The starting design is a nanobody modelled against the strands and C-terminal tail of ThiS, a sulfur carrier protein from Bacillales. All structures and binding outcomes here come from computation, not measurement. Residues are numbered sequentially along each chain, without an antibody numbering scheme.

Target sequence: MKMTVNGREVDVPENVRTVRDLLDHFGLNKDLAIVELNQSILDKTTRDDQKLANGDRVEIVQFVGGG

Starting nanobody: QWQLVESGGGLVQAGGSLRLSCTASGRTSSIYLMGWYRQTAGNEREWVAFIAGPDYTIYADSVKGRFTISRDNAKNTVYLQMNSLKPEDTAVYYCARIEPSPSLGENYYYWGQGTPVTVSS

Computed backbone of the complex, before any changes:
């Protein structure tokens, strides 16, 4: 499955099907991540189960304690 | 380039309130976090509160229930309403903008000059 993440084209394994799977694939901390899917910011309560499709555009910001 | 201008800091008694403002010049699309860090002498900056959309806000545990972040898109301004202030809230407060970067796990940070807040007992 092909998609754009933070402006870069990526090709992920077929078992990466949800936003949860995508965050795990990149090793990101789900509690600290804010995700925009196709220009819509995903709500924390439903984000992890949101399904991904070929050609999706994803923007991820991982919030950290210091600059 | 972004410019961030903070205002609203000052000296206040414990239990009091202050409202910080951060006005941004410059505009981009996509996800961007706007909000506040604070710093005490000899310590690293710590995050306080951030807003990404009308209903997407996040607060540090130490300020939950006391601070409220909001945004006025017409003025490109983010506000931090600080209520029930404690001496431990004394810090220089920095407005910050956080943008995603192609290197996941890293972000671009843009900082204001800081506005001091002193909470006396």
């Amino acid at each position: 499955m092909k998609m754009t993440v933070n402006g870069r084209e990526v090709d992920v394994p077929e078992n990466v099907r949800t936003v949860r799977d995508l965050l795990d694939h990149f090793g990101l901390n789900k509690d600290l991540a804010i995700v925009e899917l196709n220009q819509s910011i995903l709500d924390k309560t439903t984000r992890d189960d949101q399904k991904l499709a070929n050609g999706d555009r994803v923007e991820i910001v991982q919030f950290v304690g210091g600059g | 380039q972004w410019q961030l201008v903070e205002s609203g800091g000052g000296l206040v008694q414990a239990g009091g309130s202050l409202r910080l403002s951060c006005t941004a010049s410059g505009r981009t699309s996509s996800i961007y976090l706007m909000g506040w860090y604070r710093q005490t002498a000899g310590n690293e900056r710590e995050w306080v509160a951030f807003i990404a959309g009308p209903d997407y806000t996040i607060y540090a545990d130490s300020v939950k229930g006391r601070f409220t972040i909001s945004r006025d898109n017409a003025k490109n301004t983010v506000y931090l309403q600080m209520n029930s202030l404690k001496p431990e809230d004394t810090a220089v407060y920095y407005c910050a903008r956080i943008e995603p970067s192609p290197s996941l796990g890293e972000n671009y940070y843009y900082w204001g000059q800081g506005t001091p807040v002193t909470v006396s007992s």

In the binder's CDR1, Ser30 hydrogen-bonds to target Glu36, while Ile31 and Leu33 meet target Ile34. Binder Leu33, Trp47, Phe50 and Ile98 surround target Phe63, and framework Tyr37 hydrogen-bonds to the backbone of target Val64. CDR3 reaches across to target Asn6, Arg8 and Phe26. Each step makes one or more swaps in the parent sequence, meaning the best binder design so far, and is judged against it.

What is the binding consequence of swapping glycine 105 to valine? Predicted binding is essentially unaltered. In CDR3, Gly105 only grazes target Leu28 and Gln62, and valine finds no lasting partner. Binder Ile31 picks up target Ile41 and binder Leu104 picks up target Ile60, but to no net advantage, so the parent sequence stays.

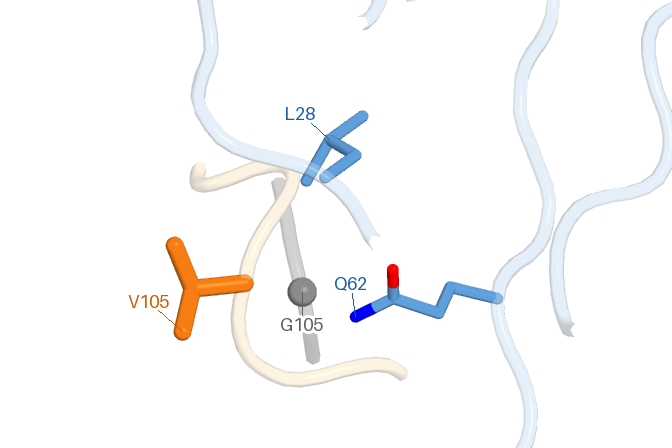
Glycine 105 to valine, with the old residue in gray, the new in orange, and target Leu28 and Gln62 in blue. Each close-up shows one of several predicted models, with close polar atoms joined by dashes; the text counts only contacts that most of the models share.

Is binding impaired by tyrosine 56 to tryptophan? No, it is predicted to be preserved. This CDR2 tyrosine rests against target Ile34, Ile41 and Lys44, and tryptophan trades Ile41 for Phe63. Either aromatic ring seems able to cover this largely nonpolar patch, and tyrosine is retained.

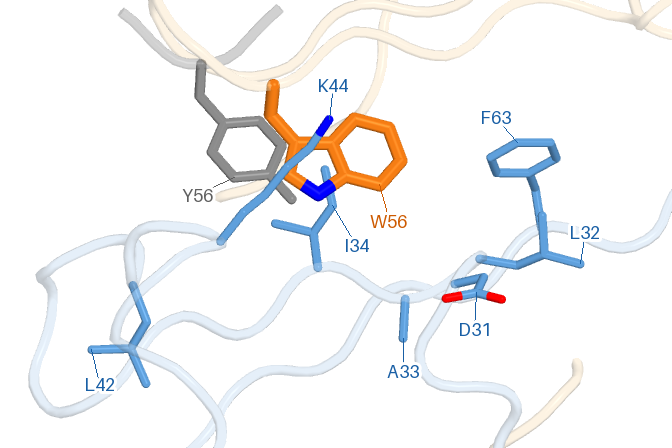
Tyrosine 56 to tryptophan, with target residues including Ile34, Lys44 and Phe63.

Do leucine 104 to proline and asparagine 107 to alanine make this binder stickier? Yes, it is modelled as stickier, and both CDR3 swaps enter the parent sequence. Leu104 touches target Val5, Asn6 and Phe26, whereas proline sits against Phe26 and Ile60. Ala107 gives up asparagine's hydrogen bond to the backbone of target Gln62 and hardly reaches that residue. Proline may steady the loop on a hydrophobic patch while alanine leaves it room, but their contributions cannot be separated.

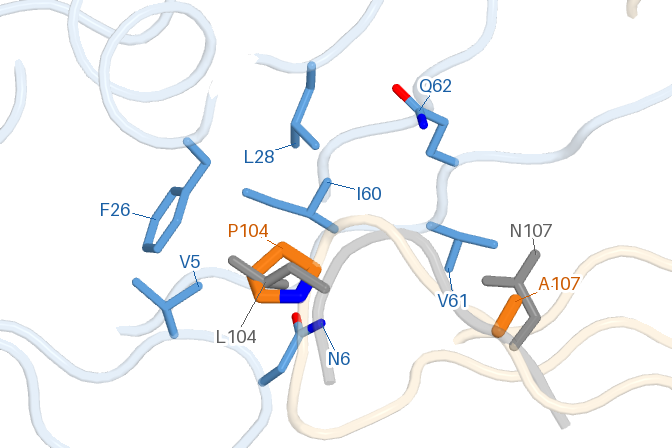
Leucine 104 to proline and asparagine 107 to alanine, with target residues including Phe26, Ile60 and Gln62.

Is there any binding benefit from isoleucine 31 to phenylalanine? Yes, a predicted benefit, and the swap is carried forward. In the parent sequence, this CDR1 isoleucine contacts target Glu36, Ile41 and Glu59. Phenylalanine keeps those partners and adds Ile34 and Val61. Its broad ring probably covers hydrophobic surface on the target's strands that the smaller side chain leaves open.

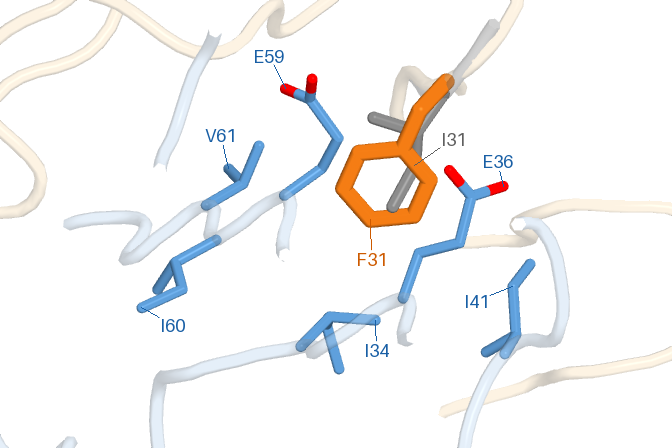
Isoleucine 31 to phenylalanine, among target Ile34, Glu36, Ile41, Glu59 and Val61.

Is tyrosine 109 to histidine affinity-enhancing, affinity-reducing or affinity-neutral? It is computed to be affinity-neutral, so tyrosine stays. Both CDR3 side chains lie against target Val64 and hydrogen-bond to its backbone, suggesting that either polar ring can do this job. Histidine also touches target Phe63, and binder Trp47 gains a backbone hydrogen bond with target Gly65, without evident benefit.

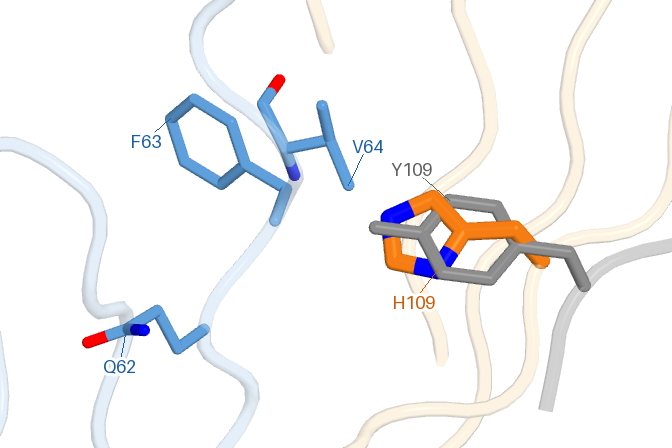
Tyrosine 109 to histidine, beside target Gln62, Phe63 and Val64.

What happens to binding with isoleucine 58 to phenylalanine and serine 101 to tyrosine? Predicted binding is reduced, and neither is kept. In CDR2, Ile58 touches target Ile34 and Phe63, but phenylalanine holds only Ile34, and binder Phe50 also loses target Phe63. In CDR3, Tyr101 preserves serine's backbone hydrogen bond to target Asn6. Poorer enclosure of Phe63 may outweigh new hydrogen bonds from binder Tyr56 to the target backbone at Leu42 and Lys44, though either swap could be responsible.

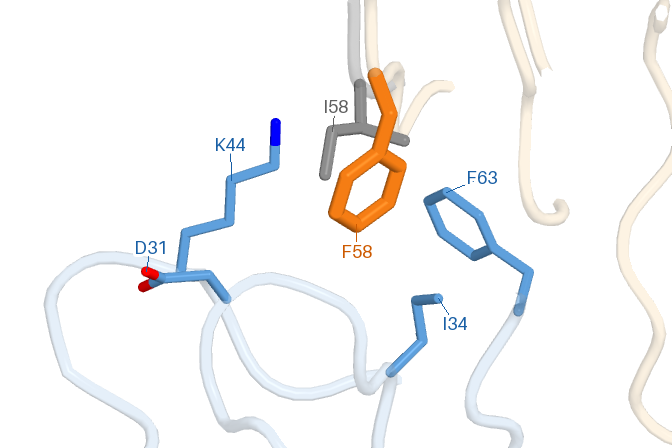
Isoleucine 58 to phenylalanine, with target Asp31, Ile34, Lys44 and Phe63.

Does proline 54 to arginine impair binding? No, modelled binding is preserved. Neither residue at this CDR2 position has a stable contact with the target. Binder Tyr37 and Trp47 lose their packing against target Val64 and Gly65 respectively, at no apparent cost. The parent sequence is unchanged.

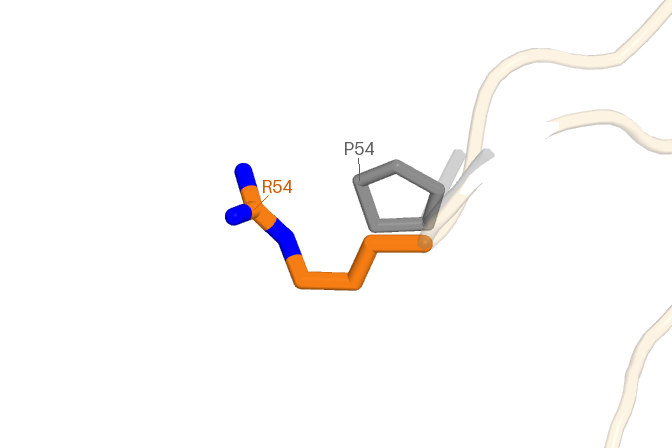
Proline 54 to arginine, with no target residue near enough to be drawn.

Is the binder stickier with phenylalanine 31 to isoleucine and serine 101 to glycine? No, it is predicted to be far less sticky, and both are dropped. Ile31 gives up target Ile34 and Val61, undoing the earlier gain. Gly101 loses the backbone hydrogen bond to target Asn6, perhaps because glycine lets the loop move more freely. Both losses plausibly contribute.

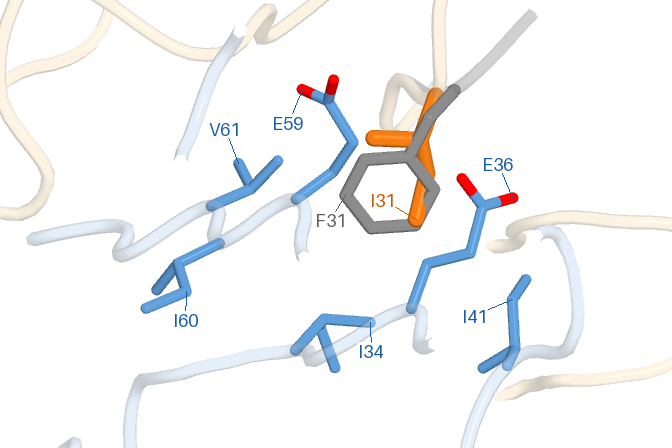
Phenylalanine 31 to isoleucine, among target Ile34, Glu36, Ile41, Glu59 and Val61.

Does any benefit come from serine 30 to glycine together with proline 54 to arginine? Yes, a predicted binding benefit, and both join the parent sequence. By this step, Ser30 in CDR1 no longer holds the target steadily, and neither do Gly30, Pro54 or Arg54, so contacts do not explain the gain. Since Arg54 alone makes little difference, the benefit seems to come from Gly30 or from the pairing.

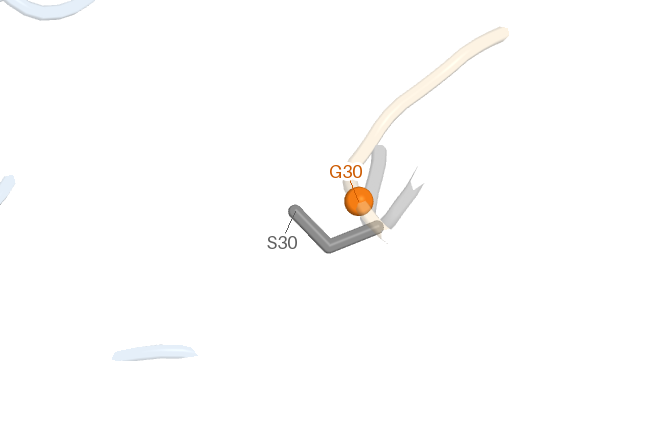
Serine 30 to glycine, with no target residue close enough to appear.

How does alanine 107 to tryptophan classify: enhancing, reducing or neutral for affinity? It is strongly affinity-reducing in the prediction, so alanine stays. Ala107 just brushes target Val61 and Gln62, while tryptophan presses against Leu28, Ile60, Val61 and Gln62 and hydrogen-bonds to the Gln62 backbone. Binder Ile98 also gains target Phe63. However, binder Pro104 loses target Ile60, binder Trp47 loses target Gly65, and binder Tyr109 shifts its hydrogen bond from target Val64 to Gln62. The bulky ring appears to make its contacts by unsettling others.

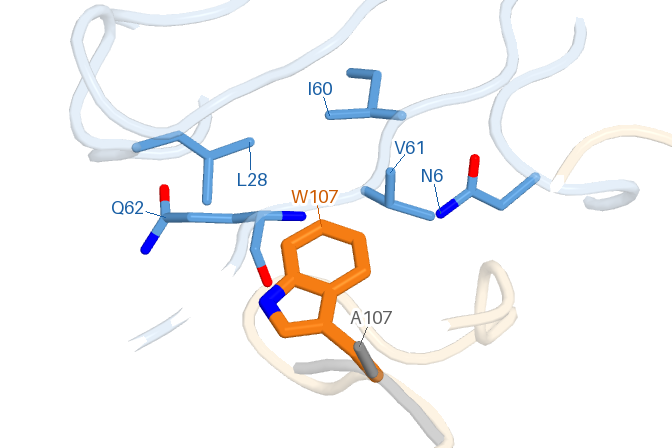
Alanine 107 to tryptophan, with target Asn6, Leu28, Ile60, Val61 and Gln62.

What do alanine 52 to tyrosine and proline 100 to isoleucine do to binding? Computed binding is greatly reduced, and the pair is discarded. In CDR2, Ala52 scarcely meets target Ile41, whereas tyrosine lies against Ile34 and Ile41. In CDR3, Ile100 keeps proline's contact with target Asn6 but loses Val61. Binder Leu33 and Tyr56 also lose target Ile34, and binder Phe31 loses target Glu36. Crowding by tyrosine, a looser CDR3, or both could be the cause.

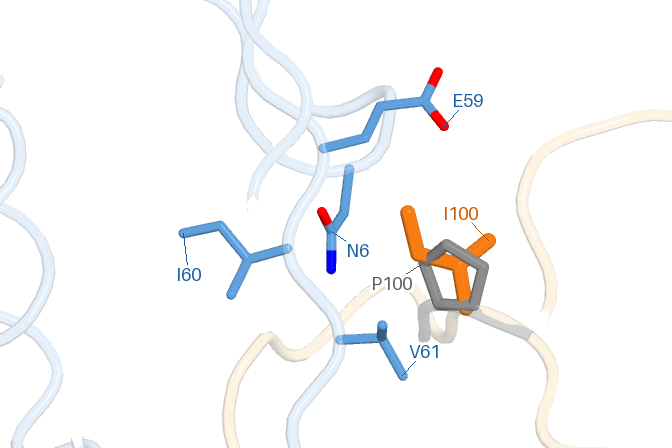
Proline 100 to isoleucine, with target Asn6, Glu59, Ile60 and Val61.

Is binding impaired by alanine 107 to methionine? Yes, it is predicted to be impaired, and alanine again stays. Methionine makes fuller contact with target Val61 and Gln62, but binder Pro104 comes off target Ile60, as it does with tryptophan. That shared loss suggests that a large side chain here keeps CDR3 from seating closely.

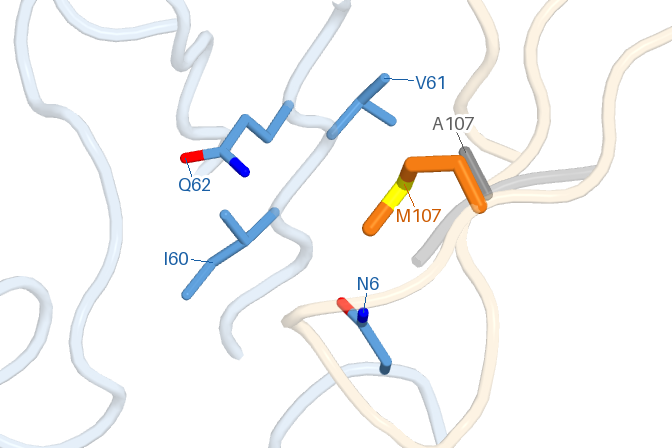
Alanine 107 to methionine, with target Asn6, Ile60, Val61 and Gln62.

Do isoleucine 98 to proline and tyrosine 109 to proline make the binder stickier? No, it is expected to be far less sticky, and neither is adopted. In the parent sequence, Ile98 touches target Val61, and Tyr109 holds target Val64 by packing and a hydrogen bond. The variant cannot be placed reliably on the target, so its contacts are unknown. Proline restricts the backbone and lacks an amide hydrogen, so having one near each end of CDR3 may distort the loop.

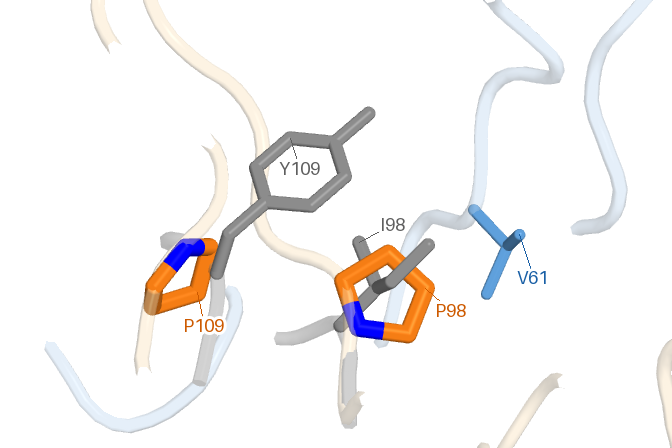
Isoleucine 98 to proline and tyrosine 109 to proline, with the old binder laid onto the new pose and target Val61 drawn.

Is there any benefit from isoleucine 98 to leucine with tyrosine 109 to arginine? None: the pair is a predicted binding liability and is set aside. Leu98 keeps target Val61 and adds Phe63, while Arg109 leaves target Val64 and hydrogen-bonds to the Gly66 backbone. Binder Tyr56 and Gly105 gain hydrogen bonds to target Lys44 and Gln62 respectively, and binder Trp47 loses target Gly65. Letting go of Val64 is a plausible cost, though this step does not isolate it.

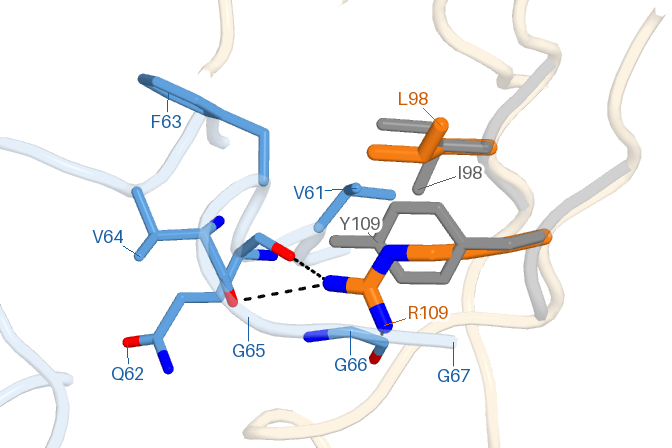
Tyrosine 109 to arginine and isoleucine 98 to leucine, along target Val61 through Gly67.

Taken together, do alanine 52 to arginine and tyrosine 109 to phenylalanine enhance affinity, reduce it or leave it alone? They sharply reduce modelled affinity, and the parent sequence stands. Unlike alanine, Arg52 forms a salt bridge with target Glu36 and leans on Ile41, but binder Phe31 loses target Ile41. Phe109 still touches target Val64 yet lacks the hydroxyl to bond with its backbone, and binder Trp47 loses target Gly65. Crowding at 52 and the missing hydrogen bond may both count.

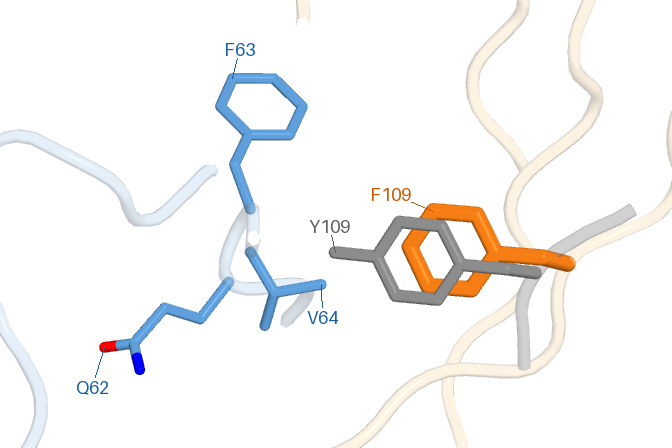
Tyrosine 109 to phenylalanine, beside target Gln62, Phe63 and Val64.

What is the consequence of tyrosine 109 to leucine on its own? Predicted binding is reduced, so tyrosine remains. Leucine only skims target Val64 and cannot offer it a side-chain hydrogen bond. Binder Ile98 gains target Phe63, but binder Leu33 and Trp47 lose target Ile34 and Gly65 respectively. Since histidine is tolerated, this position seems to prefer a ring that can both pack and donate a hydrogen bond.

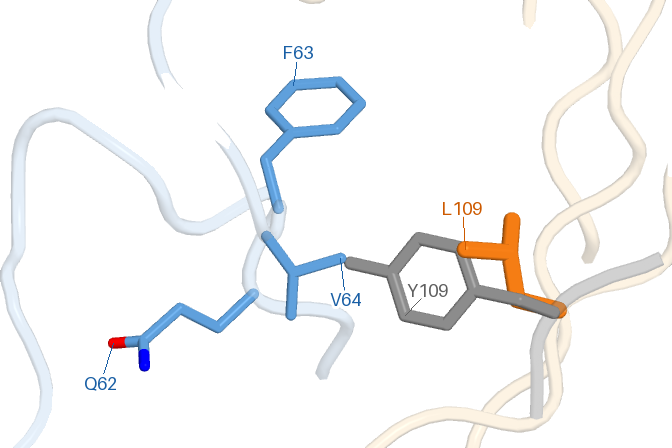
Tyrosine 109 to leucine, beside target Gln62, Phe63 and Val64.

Does binding suffer with proline 102 to alanine and proline 104 to glutamate? Yes, computed binding is impaired, and both prolines stay. Ala102 keeps only a faint trace of proline's contact with target Arg8. Glu104 forms a salt bridge with that arginine and touches target Val5 and Phe26, but loses Ile60. The charge pair may not repay the lost nonpolar contact and loop stiffness.

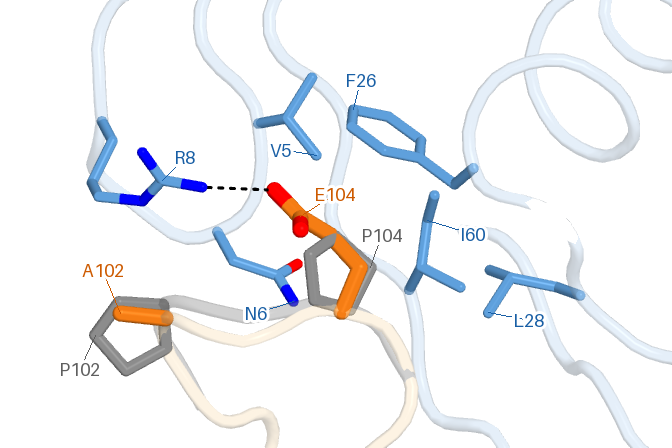
Proline 104 to glutamate and proline 102 to alanine, with target residues including Val5, Arg8, Phe26 and Ile60.

Do leucine 33 to valine and phenylalanine 50 to leucine make the binder stickier? No, it is modelled as about equally sticky, so neither is carried forward. Val33 in CDR1 keeps target Ile34 and Val61 but loses Phe63, which Leu50 in CDR2 still touches. Binder Ile58 loses target Ile34, while binder Trp47 trades packing against target Gly65 for hydrogen bonds to Gly65 and Gly66 and contact with Gly67. These gains along the tail may offset the losses.

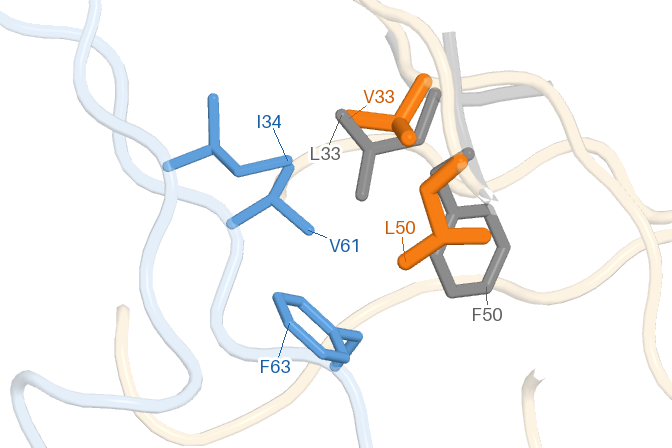
Leucine 33 to valine and phenylalanine 50 to leucine, with target Ile34, Val61 and Phe63.

Is there any binding benefit from proline 104 to valine and glycine 105 to asparagine? No benefit and no harm are predicted, and the parent sequence is kept. Valine preserves proline's contacts with target Phe26 and Ile60 and adds Asn6, while Asn105, like glycine, makes only glancing contact. A compact nonpolar side chain at 104 may therefore matter more than proline's ring itself.

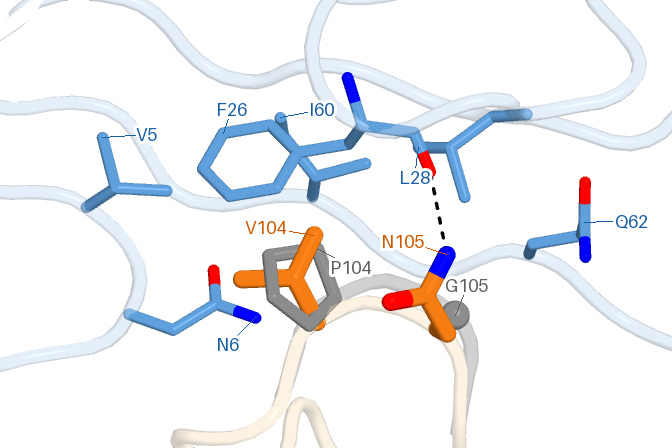
Proline 104 to valine and glycine 105 to asparagine, with target residues including Asn6, Phe26, Leu28 and Ile60.

The best design overall carries serine 30 to glycine, isoleucine 31 to phenylalanine, proline 54 to arginine, leucine 104 to proline and asparagine 107 to alanine. It is predicted to bind far better than the starting design, and its interface is modelled with confidence.

Final nanobody: QWQLVESGGGLVQAGGSLRLSCTASGRTSGFYLMGWYRQTAGNEREWVAFIAGRDYTIYADSVKGRFTISRDNAKNTVYLQMNSLKPEDTAVYYCARIEPSPSPGEAYYYWGQGTPVTVSS

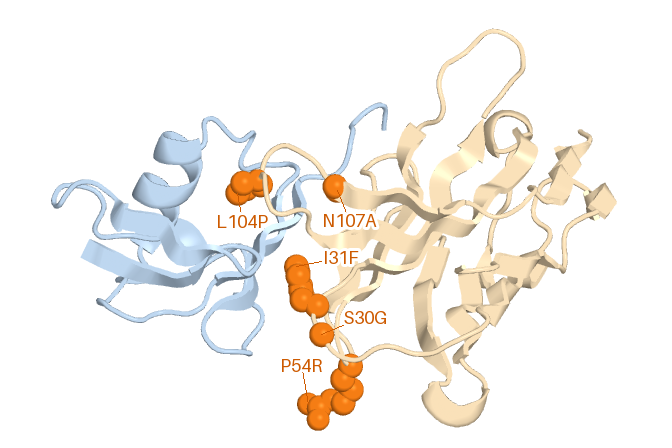
The whole final complex, with the target in pale blue, the binder in pale orange, and side chains that differ from the start as orange spheres.

For ThiS, the predictions favor hydrophobic cover over target Ile34, Ile41, Val61 and Phe63. Phenylalanine at binder position 31 is the clearest single gain, supported by nonpolar or aromatic side chains at 33, 47, 50, 56, 58 and 98, with some latitude at 33, 50 and 56. Along the target's tail, they favor hydrogen bonds to the Val64 backbone from binder Tyr37 and from a polar ring, tyrosine or histidine, at 109.

Elsewhere in CDR3, the predictions favor a compact nonpolar residue at 104 against target Phe26 and Ile60, a small one at 107, and keeping binder Pro100, Ser101 and Pro102 against target Asn6 and Arg8. Glycine at binder position 30, in the company of Arg54, is favored for reasons the contacts do not reveal.

The predictions argue against bulk at binder position 107 and leucine at 109. From paired swaps only, they also discourage large residues at 52, glutamate at 104, and prolines at 98 and 109. An added contact or salt bridge is not expected to help when it pushes neighboring binder residues off the hydrophobic surface they already cover.